# Nanobody mutations at the surface of a polyketide cyclase family protein

The binder covers a largely helical surface of a Pseudomonadota protein from the polyketide cyclase / dehydrase and lipid transport family. Acidic, basic and hydrophobic side chains mingle along the helices, with strands and loops completing the site.

Target sequence: MSPRVHASHRIVVDAPVDKAFMFFTPAGEEWWVDGWKPAYVYPPDGRTESGMVFTTGEGDALTIWSLIDFDLEAHWSRYSRCTPASRTSIVDVRCVALDDSRTAVCVSYTVTALNAAGKAALKDFEGERFAAMIDDWADKIGKCRERLLAASIR

The binder is a 120-residue nanobody (VHH), starting from: QVQLQESGGGLVQPGGSLRLSCAASGFLLIFNGMSWVRQAPGEGREWVSSISGRSGKTFYAKSVKGRFTIARDNVKNTLYLLMDSLKSDDTAVYYCAKDNGKLFDRYDSWGQGTQVTVSS

Predicted structure:
């Protein structure tokens, strides 16, 4: 069995593209992801920028994130997401305006297992499982839409 | 307090059908993603199917697609799994679970499970 999988899924977010893109940053996810508690390493104030580093989780779930690429004009970002006790991932987010009020968002993960625990986690990217997880993001964002649109996400 | 209670399991022959129910209280199904997950003896838990909150879009594991249907009744606040063309490999305890939006994390809340046995 390959120690690596790739999965992608596309959703529609009811926001202009410049706003929608910022929903998929660590500061943006504080608004709509339950239990999201990033610890910002650099910059210490958590401002989103290329080269940013933050952590989530503790113990074996400790995850180190690096924002490798952050392109505000192309509305594209790439994260390294490493859980040293399990797996490491490349996460891509690309946003394309559908019109002035709606955005198509493609989320992609390439996940490489580091051990047996990581290999077990690869099953979450098989079949429609990944699609189900990402599709639910549109629902969660929708619940917070007005607050997200009013927010100054940096 | 979030509570989930599964029912409708039983013993069936291969090719048979069952309908599982999951009564939810403490939250509304229409606003939350929900999943069915199963666990065969000696195995880890296996995702079976999900339904999105407001949109109601449905998703299925490859092993059950075309045979199982996830549905909900928002008035009764009840989730269903309609299982057709059952195989011995479908024998498991079936759980409903409320999704939390995180990847790689376990579900927030689980029911107690209902046993489905497909005898050869």
């Amino acid at each position: 069995m390959s120690p690596r999988v790739h999965a992608s899924h596309r959703i529609v977010v009811d926001a202009p593209v410049d706003k929608a893109f910022m929903f998929f940053t660590p500061a943006g996810e504080e608004w709509w992801v339950d239990g999201w508690k990033p610890a910002y390493v650099y910059p210490p104030d958590g401002r989103t920028e290329s080269g940013m580093v933050f952590t989530t989780g503790e113990g074996d779930a400790l995850t180190i994130w690096s924002l490798i690429d952050f392109d505000l004009e192309a509305h594209w970002s790439r994260y390294s997401r490493c859980t040293p006790a399990s797996r490491t991932s490349i996460v891509d987010v690309r946003c394309v305006a559908l019109d002035d009020s709606r955005t198509a968002v493609c989320v992609s993960y390439t996940v490489t297992a580091l051990n047996a625990a990581g290999k077990a986690a690869l099953k979450d990217f098989e079949g429609e499982r990944f699609a189900a997880m990402i599709d639910d993001w549109a629902d969660k964002i929708g619940k917070c839409r007005e607050r997200l649109l009013a927010a100054s996400i940096r | 307090q979030v509570q989930l209670q599964e029912s409708g399991g039983g013993l069936v022959q291969p090719g048979g059908s069952l309908r599982l129910s999951c009564a939810a209280s403490g939250f509304l199904l229409i606003f939350n993603g929900m999943s069915w997950v199963r666990q065969a003896p000696g195995e880890g838990r296996e995702w079976v199917s999900s339904i999105s909150g407001r949109s109601g879009k449905t998703f299925y594991a490859k092993s059950v697609k075309g045979r199982f249907t996830i549905a909900r009744d928002n008035v009764k606040n009840t989730l269903y799994l309609l299982m057709d063309s059952l195989k011995s490999d479908d024998t498991a305890v079936y759980y409903c679970a409320k999704d939390n939006g995180k990847l790689f994390d376990r579900y927030d809340s689980w029911g107690q499970g209902t046993q489905v046995t497909v005898s050869s």

Numbering is sequential along each chain and follows no antibody scheme. All structures and effects on binding are computational judgments of a modelled interface, with nothing measured. Each mutant is compared with the parent, the best design up to that point.

## 1. Gly101 to Thr

Gly101, in the binder's CDR3, makes a backbone hydrogen bond to target Trp137. Carrying Thr here, the binder is predicted to attach far more firmly, and the mutant becomes the parent.

Thr101 keeps that bond and rests against target Trp32 and Val33. The pose shifts: binder Ser52 and Ser55 gain hydrogen bonds to target Asp139, binder Lys102 pairs with target Glu29, and binder Asp99 no longer sits close to the like-charged target Asp136. The gain probably reflects both the filled space and this wider reseating.

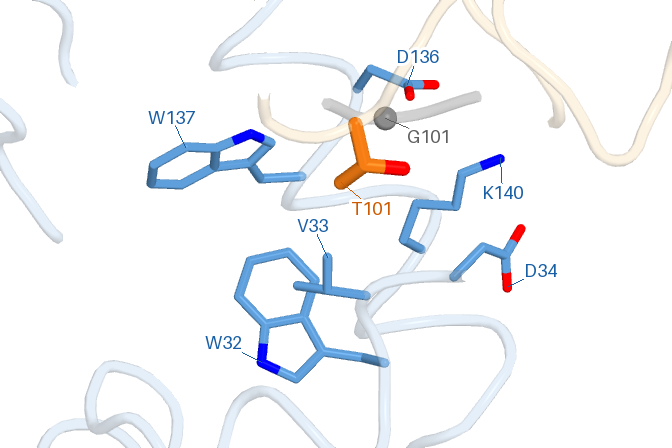
Gly101 to Thr, with the old residue gray, the new one orange and target residues, including Trp32, Val33 and Trp137, blue. In every panel, a dashed line is a polar contact in that particular model; some don't hold up in repeat predictions, and the text doesn't count them.

## 2. Tyr107 to Asp

Tyr107 in CDR3 lies against target Arg129 and hydrogen-bonds to it. The Asp mutant is predicted to underperform the parent, so Tyr stays.

Despite its complementary charge, Asp107 finds no stable target contact, perhaps because it is too short. Binder Ser52 and Ser55 also lose their bonds to target Asp139, and binder Asp99 ends up near the acidic target residues Asp34 and Asp136.

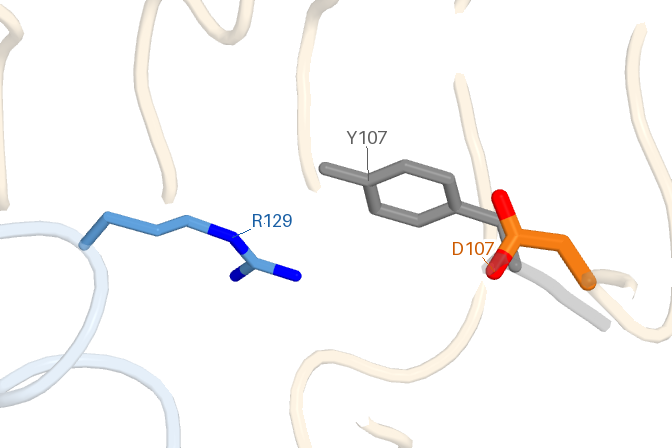
Tyr107 to Asp, with target Arg129.

## 3. Leu103 to Asp

Leu103 in CDR3 only grazes target Arg81 and Met133. The Asp mutant is classed as affinity-enhancing in the prediction and becomes the parent.

Asp103 forms salt bridges with Arg81 and Arg87, both on target strands. A hydrophobic side chain with little to touch gives way to a carboxylate that matches the local positive charge, which likely explains the gain. Binder Gly53 also adds a backbone hydrogen bond to target Asp136.

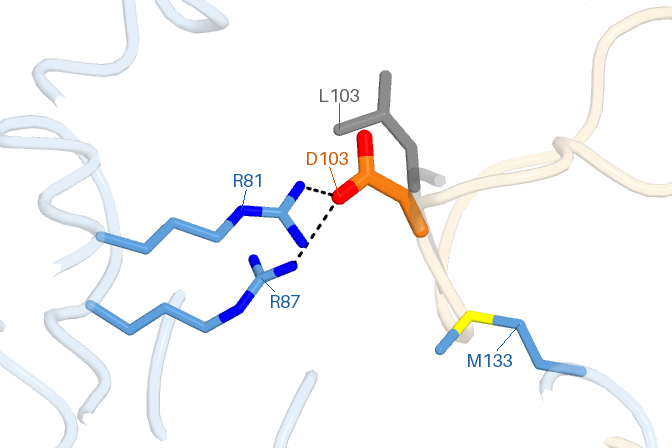
Leu103 to Asp, with target Arg81, Arg87 and Met133.

## 4. Phe104 to Lys

Phe104 in CDR3 sits against target Asp124 and Phe125, with a backbone hydrogen bond to Arg129. With Lys in its place, the binder is expected to attach far less firmly, and the mutation is dropped.

Lys104 touches target Asp124 and Met133 and forms a salt bridge with Asp136, but gives up Phe125 and the bond to Arg129. Binder Ser52 and Gly53 lose bonds to target Asp139. The new charge pair seems a poor trade for the aromatic contact and the disturbed seating of CDR2.

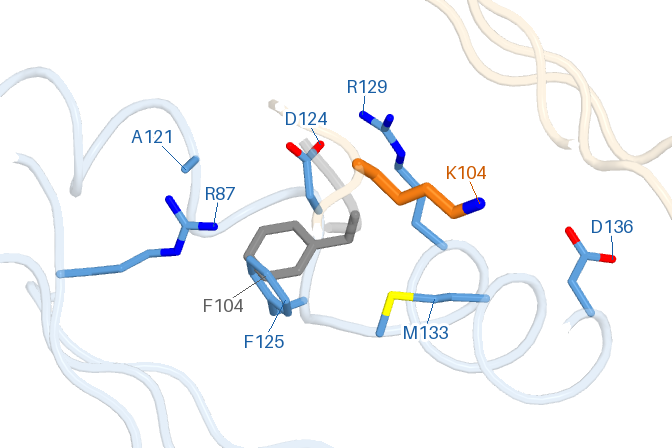
Phe104 to Lys, with target Asp124, Phe125, Arg129, Met133 and Asp136.

## 5. Phe59 to Trp

Phe59 in CDR2 lies across the helical target residues Glu128, Ala131, Ala132 and Asp135. In the prediction, the Trp mutant falls far short of the parent, which keeps Phe.

Trp59 touches the same residues, so its own contacts do not explain the drop. Elsewhere, backbone hydrogen bonds disappear from binder Phe31 to target Lys140, and from binder Gly53 and Arg54 to target Asp139. The larger ring may prop these loops away from the helix.

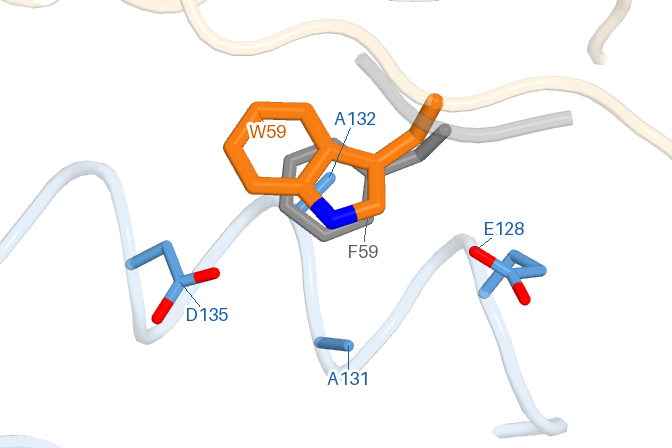
Phe59 to Trp, with target Glu128, Ala131, Ala132 and Asp135.

## 6. Phe104 to Pro

The parent's Phe104 contacts target Asp124 and Phe125 and bonds through its backbone to Arg129. The change to Pro is computed to enhance affinity and is carried forward.

Pro104 preserves these interactions and adds close contact with target Arg129 and Met133. Binder Arg106 now reaches target Asp60 and Ala61, although binder Asp99 loses a salt bridge with target Arg129. Proline's compact ring restricts the backbone, and it plausibly holds CDR3 in a shape that fits this patch.

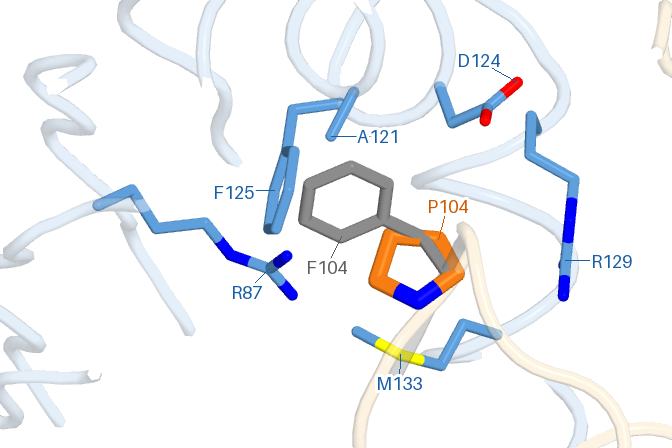
Phe104 to Pro, with target Asp124, Phe125, Arg129 and Met133.

## 7. Pro104 to Leu

Binder Pro104 nestles among target Asp124, Phe125, Arg129 and Met133. Carrying Leu instead, the binder is predicted to hold less firmly, so Pro remains.

Leu104 touches all of these and target Phe130 too, but lacks the backbone hydrogen bond to Arg129. Lys also loses that bond, while Phe and Pro keep it. This suggests that backbone placement matters more here than extra hydrophobic contact.

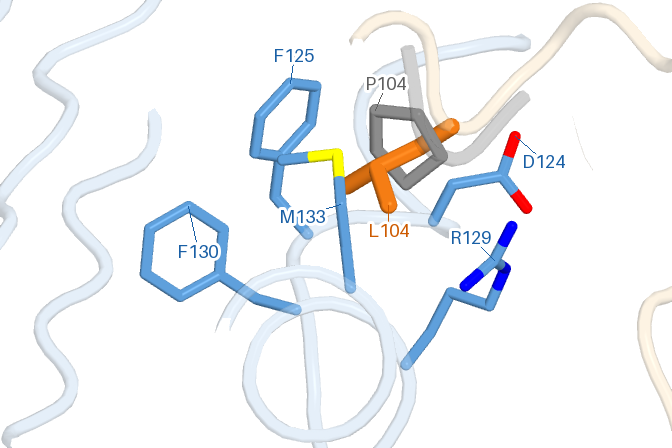
Pro104 to Leu, with target Asp124, Phe125, Arg129, Phe130 and Met133.

## 8. Arg106 to Lys

Arg106 in CDR3 hydrogen-bonds to the backbone of target Asp60, touches Ala61 and lies near the like-charged Arg87. The Lys mutant is predicted to match the parent and is not adopted.

Lys106 only brushes target Ala61 and Arg129. Losing the hydrogen bond may be offset by relief from repulsion near target Arg87, or neither may matter much.

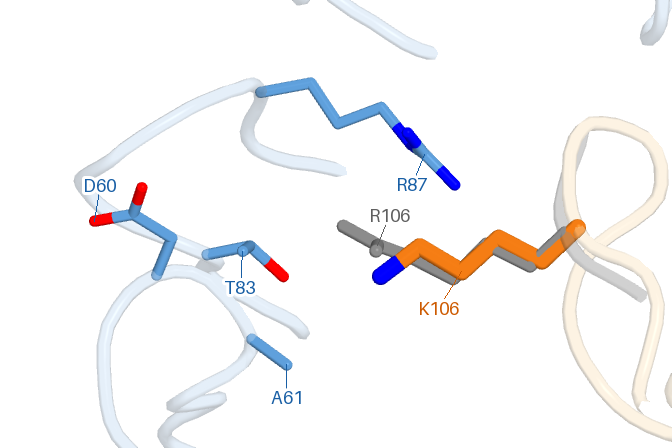
Arg106 to Lys, with target Asp60, Ala61, Thr83 and Arg87.

## 9. Phe59 to His

Binder Phe59 covers target Ala131 and Ala132, flanked by Glu128 and Asp135. The His mutant is modelled as affinity-preserving, and the parent stands.

His59 keeps the alanine contacts and hydrogen-bonds to target Asp135. It lets go of target Glu128, which also loses its bonds with binder Tyr60 and Lys65. These changes appear to balance. Taken with the Trp result, this suggests the site accepts a smaller ring more readily than a larger one.

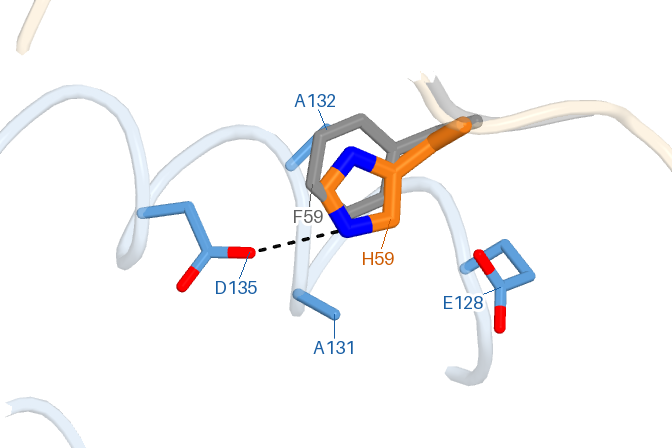
Phe59 to His, with target Glu128, Ala131, Ala132 and Asp135.

## 10. Gly33 to Tyr

Gly33 in CDR1 makes a backbone hydrogen bond to target Asp136. With Tyr here, the binder is predicted to attach far less firmly, so Gly is retained.

Tyr33 hydrogen-bonds to target Arg129 and meets Ala132, Met133 and Asp136. However, the original backbone bond goes, along with bonds from binder Phe31 and Asn32 to target Lys140 and from binder Ser52 to target Asp139. Glycine probably allows a close approach that a bulky ring prevents, even one making contacts of its own.

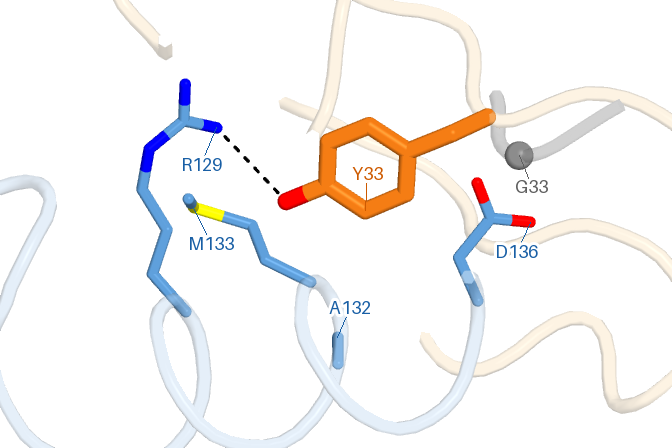
Gly33 to Tyr, with target Arg129, Ala132, Met133 and Asp136.

## 11. Lys102 to Ile

Lys102 in CDR3 forms a salt bridge with target Glu29, lies along Val33, Trp36 and Trp65, and bonds through its backbone to Arg81. The Ile mutant's computed binding is about level with the parent's, and Lys stays.

Ile102 loses the salt bridge, keeps the rest and adds contact with target Trp137. Lysine may serve largely through its hydrocarbon stem, with isoleucine's extra nonpolar contact making up for the missing charge.

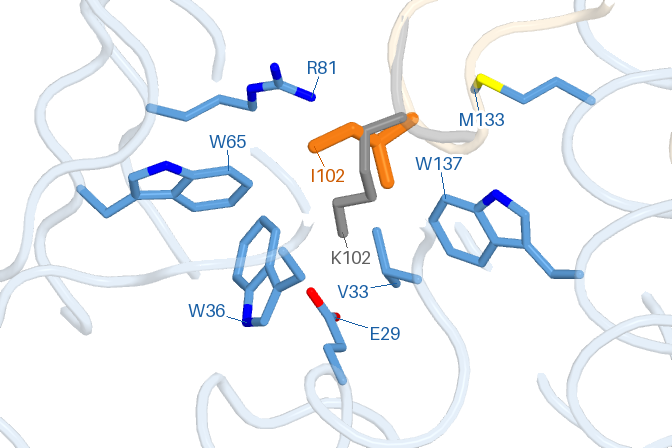
Lys102 to Ile, with target Glu29, Val33, Trp36, Trp65, Arg81 and Trp137.

## 12. Thr58 to Asn

Thr58 in CDR2 makes only glancing contact with target Glu128. The Asn mutant is predicted to preserve affinity, leaving the parent unchanged.

Asn58 is equally peripheral, and no other contacts change. Exchanging small polar residues at the rim presumably alters little that the target encounters.

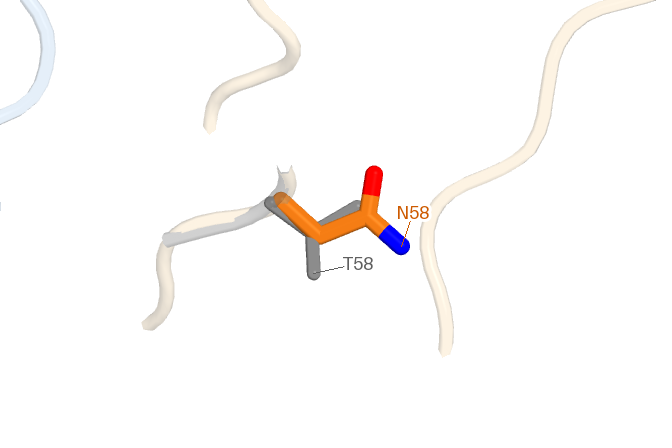
Thr58 to Asn, with no target residue close enough to be drawn.

## 13. Asp105 to Glu

Asp105 in CDR3 forms a salt bridge with target Arg87 and touches Ala121 and Asp124. Carrying Glu, the binder is expected to attach about as firmly, and Asp is kept.

Glu105 makes the same contacts, suggesting that either acid can reach the arginine. Binder Arg106 loses its hydrogen bond to target Asp60, again without evident cost.

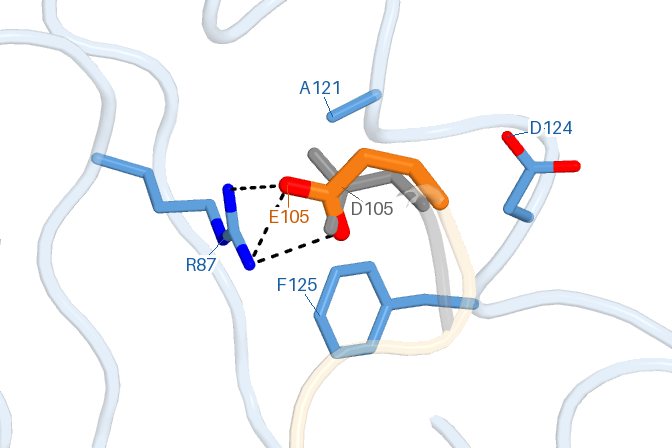
Asp105 to Glu, with target Arg87, Ala121, Asp124 and Phe125.

## 14. Arg54 to Tyr

Arg54 in CDR2 engages target Asp139 through a backbone hydrogen bond. The Tyr mutant matches the parent in predicted binding and is not carried forward.

Tyr54 keeps the bond and also leans against target Asp139. Because the bond comes from the main chain, the choice between these side chains probably matters little.

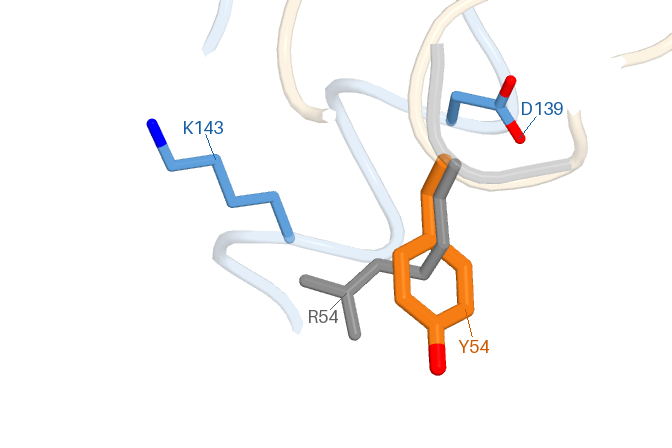
Arg54 to Tyr, with target Asp139 and Lys143.

## 15. Arg106 to Gln

Binder Arg106 reaches the target loop at Asp60 and Ala61, close to Arg87. The Gln mutant is computed to be affinity-preserving, so Arg remains.

Gln106 leaves that loop and merely skims target Arg129. As with Lys, giving up arginine's contacts has no clear effect, implying that their net contribution is small.

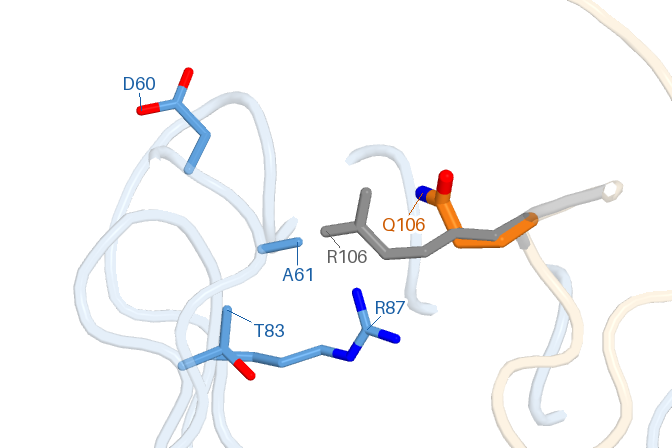
Arg106 to Gln, with target Asp60, Ala61, Thr83 and Arg87.

## The best design and what the target favors

Mutant 6 is the best design, with far better predicted binding than the start. It combines Gly101 to Thr, Leu103 to Asp and Phe104 to Pro.

Final sequence: QVQLQESGGGLVQPGGSLRLSCAASGFLLIFNGMSWVRQAPGEGREWVSSISGRSGKTFYAKSVKGRFTIARDNVKNTLYLLMDSLKSDDTAVYYCAKDNTKDPDRYDSWGQGTQVTVSS

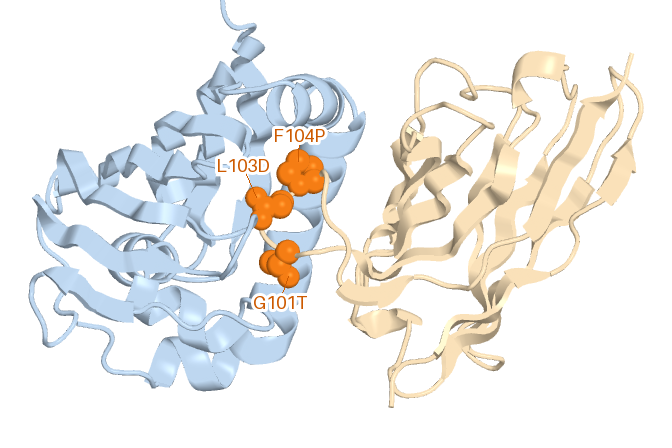
The final complex, with the target pale blue, the binder pale orange and side chains that differ from the start as orange spheres.

The predictions favor a CDR3 matched to each patch it crosses. That means Thr at 101 beside target Val33, Asp at 103 facing target Arg81 and Arg87, and Pro at 104 against target Phe125 and Met133, with its backbone bonded to Arg129. Tyr at 107 also reaches target Arg129. Binder position 102 accepts Lys or Ile, and 105 takes either acid.

Along the target helix, the models favor Gly at binder position 33 and a modest ring, Phe or His, at 59. These appear to let CDR1 and CDR2 hydrogen-bond to target Asp136, Asp139 and Lys140. Binder positions 54, 58 and 106 tolerate the replacements tried.

The predictions disfavor added bulk at binder positions 33 and 59, Asp at 107, and Lys or Leu at 104. Each of these costs existing hydrogen bonds, and the new contacts do not appear to repay the loss.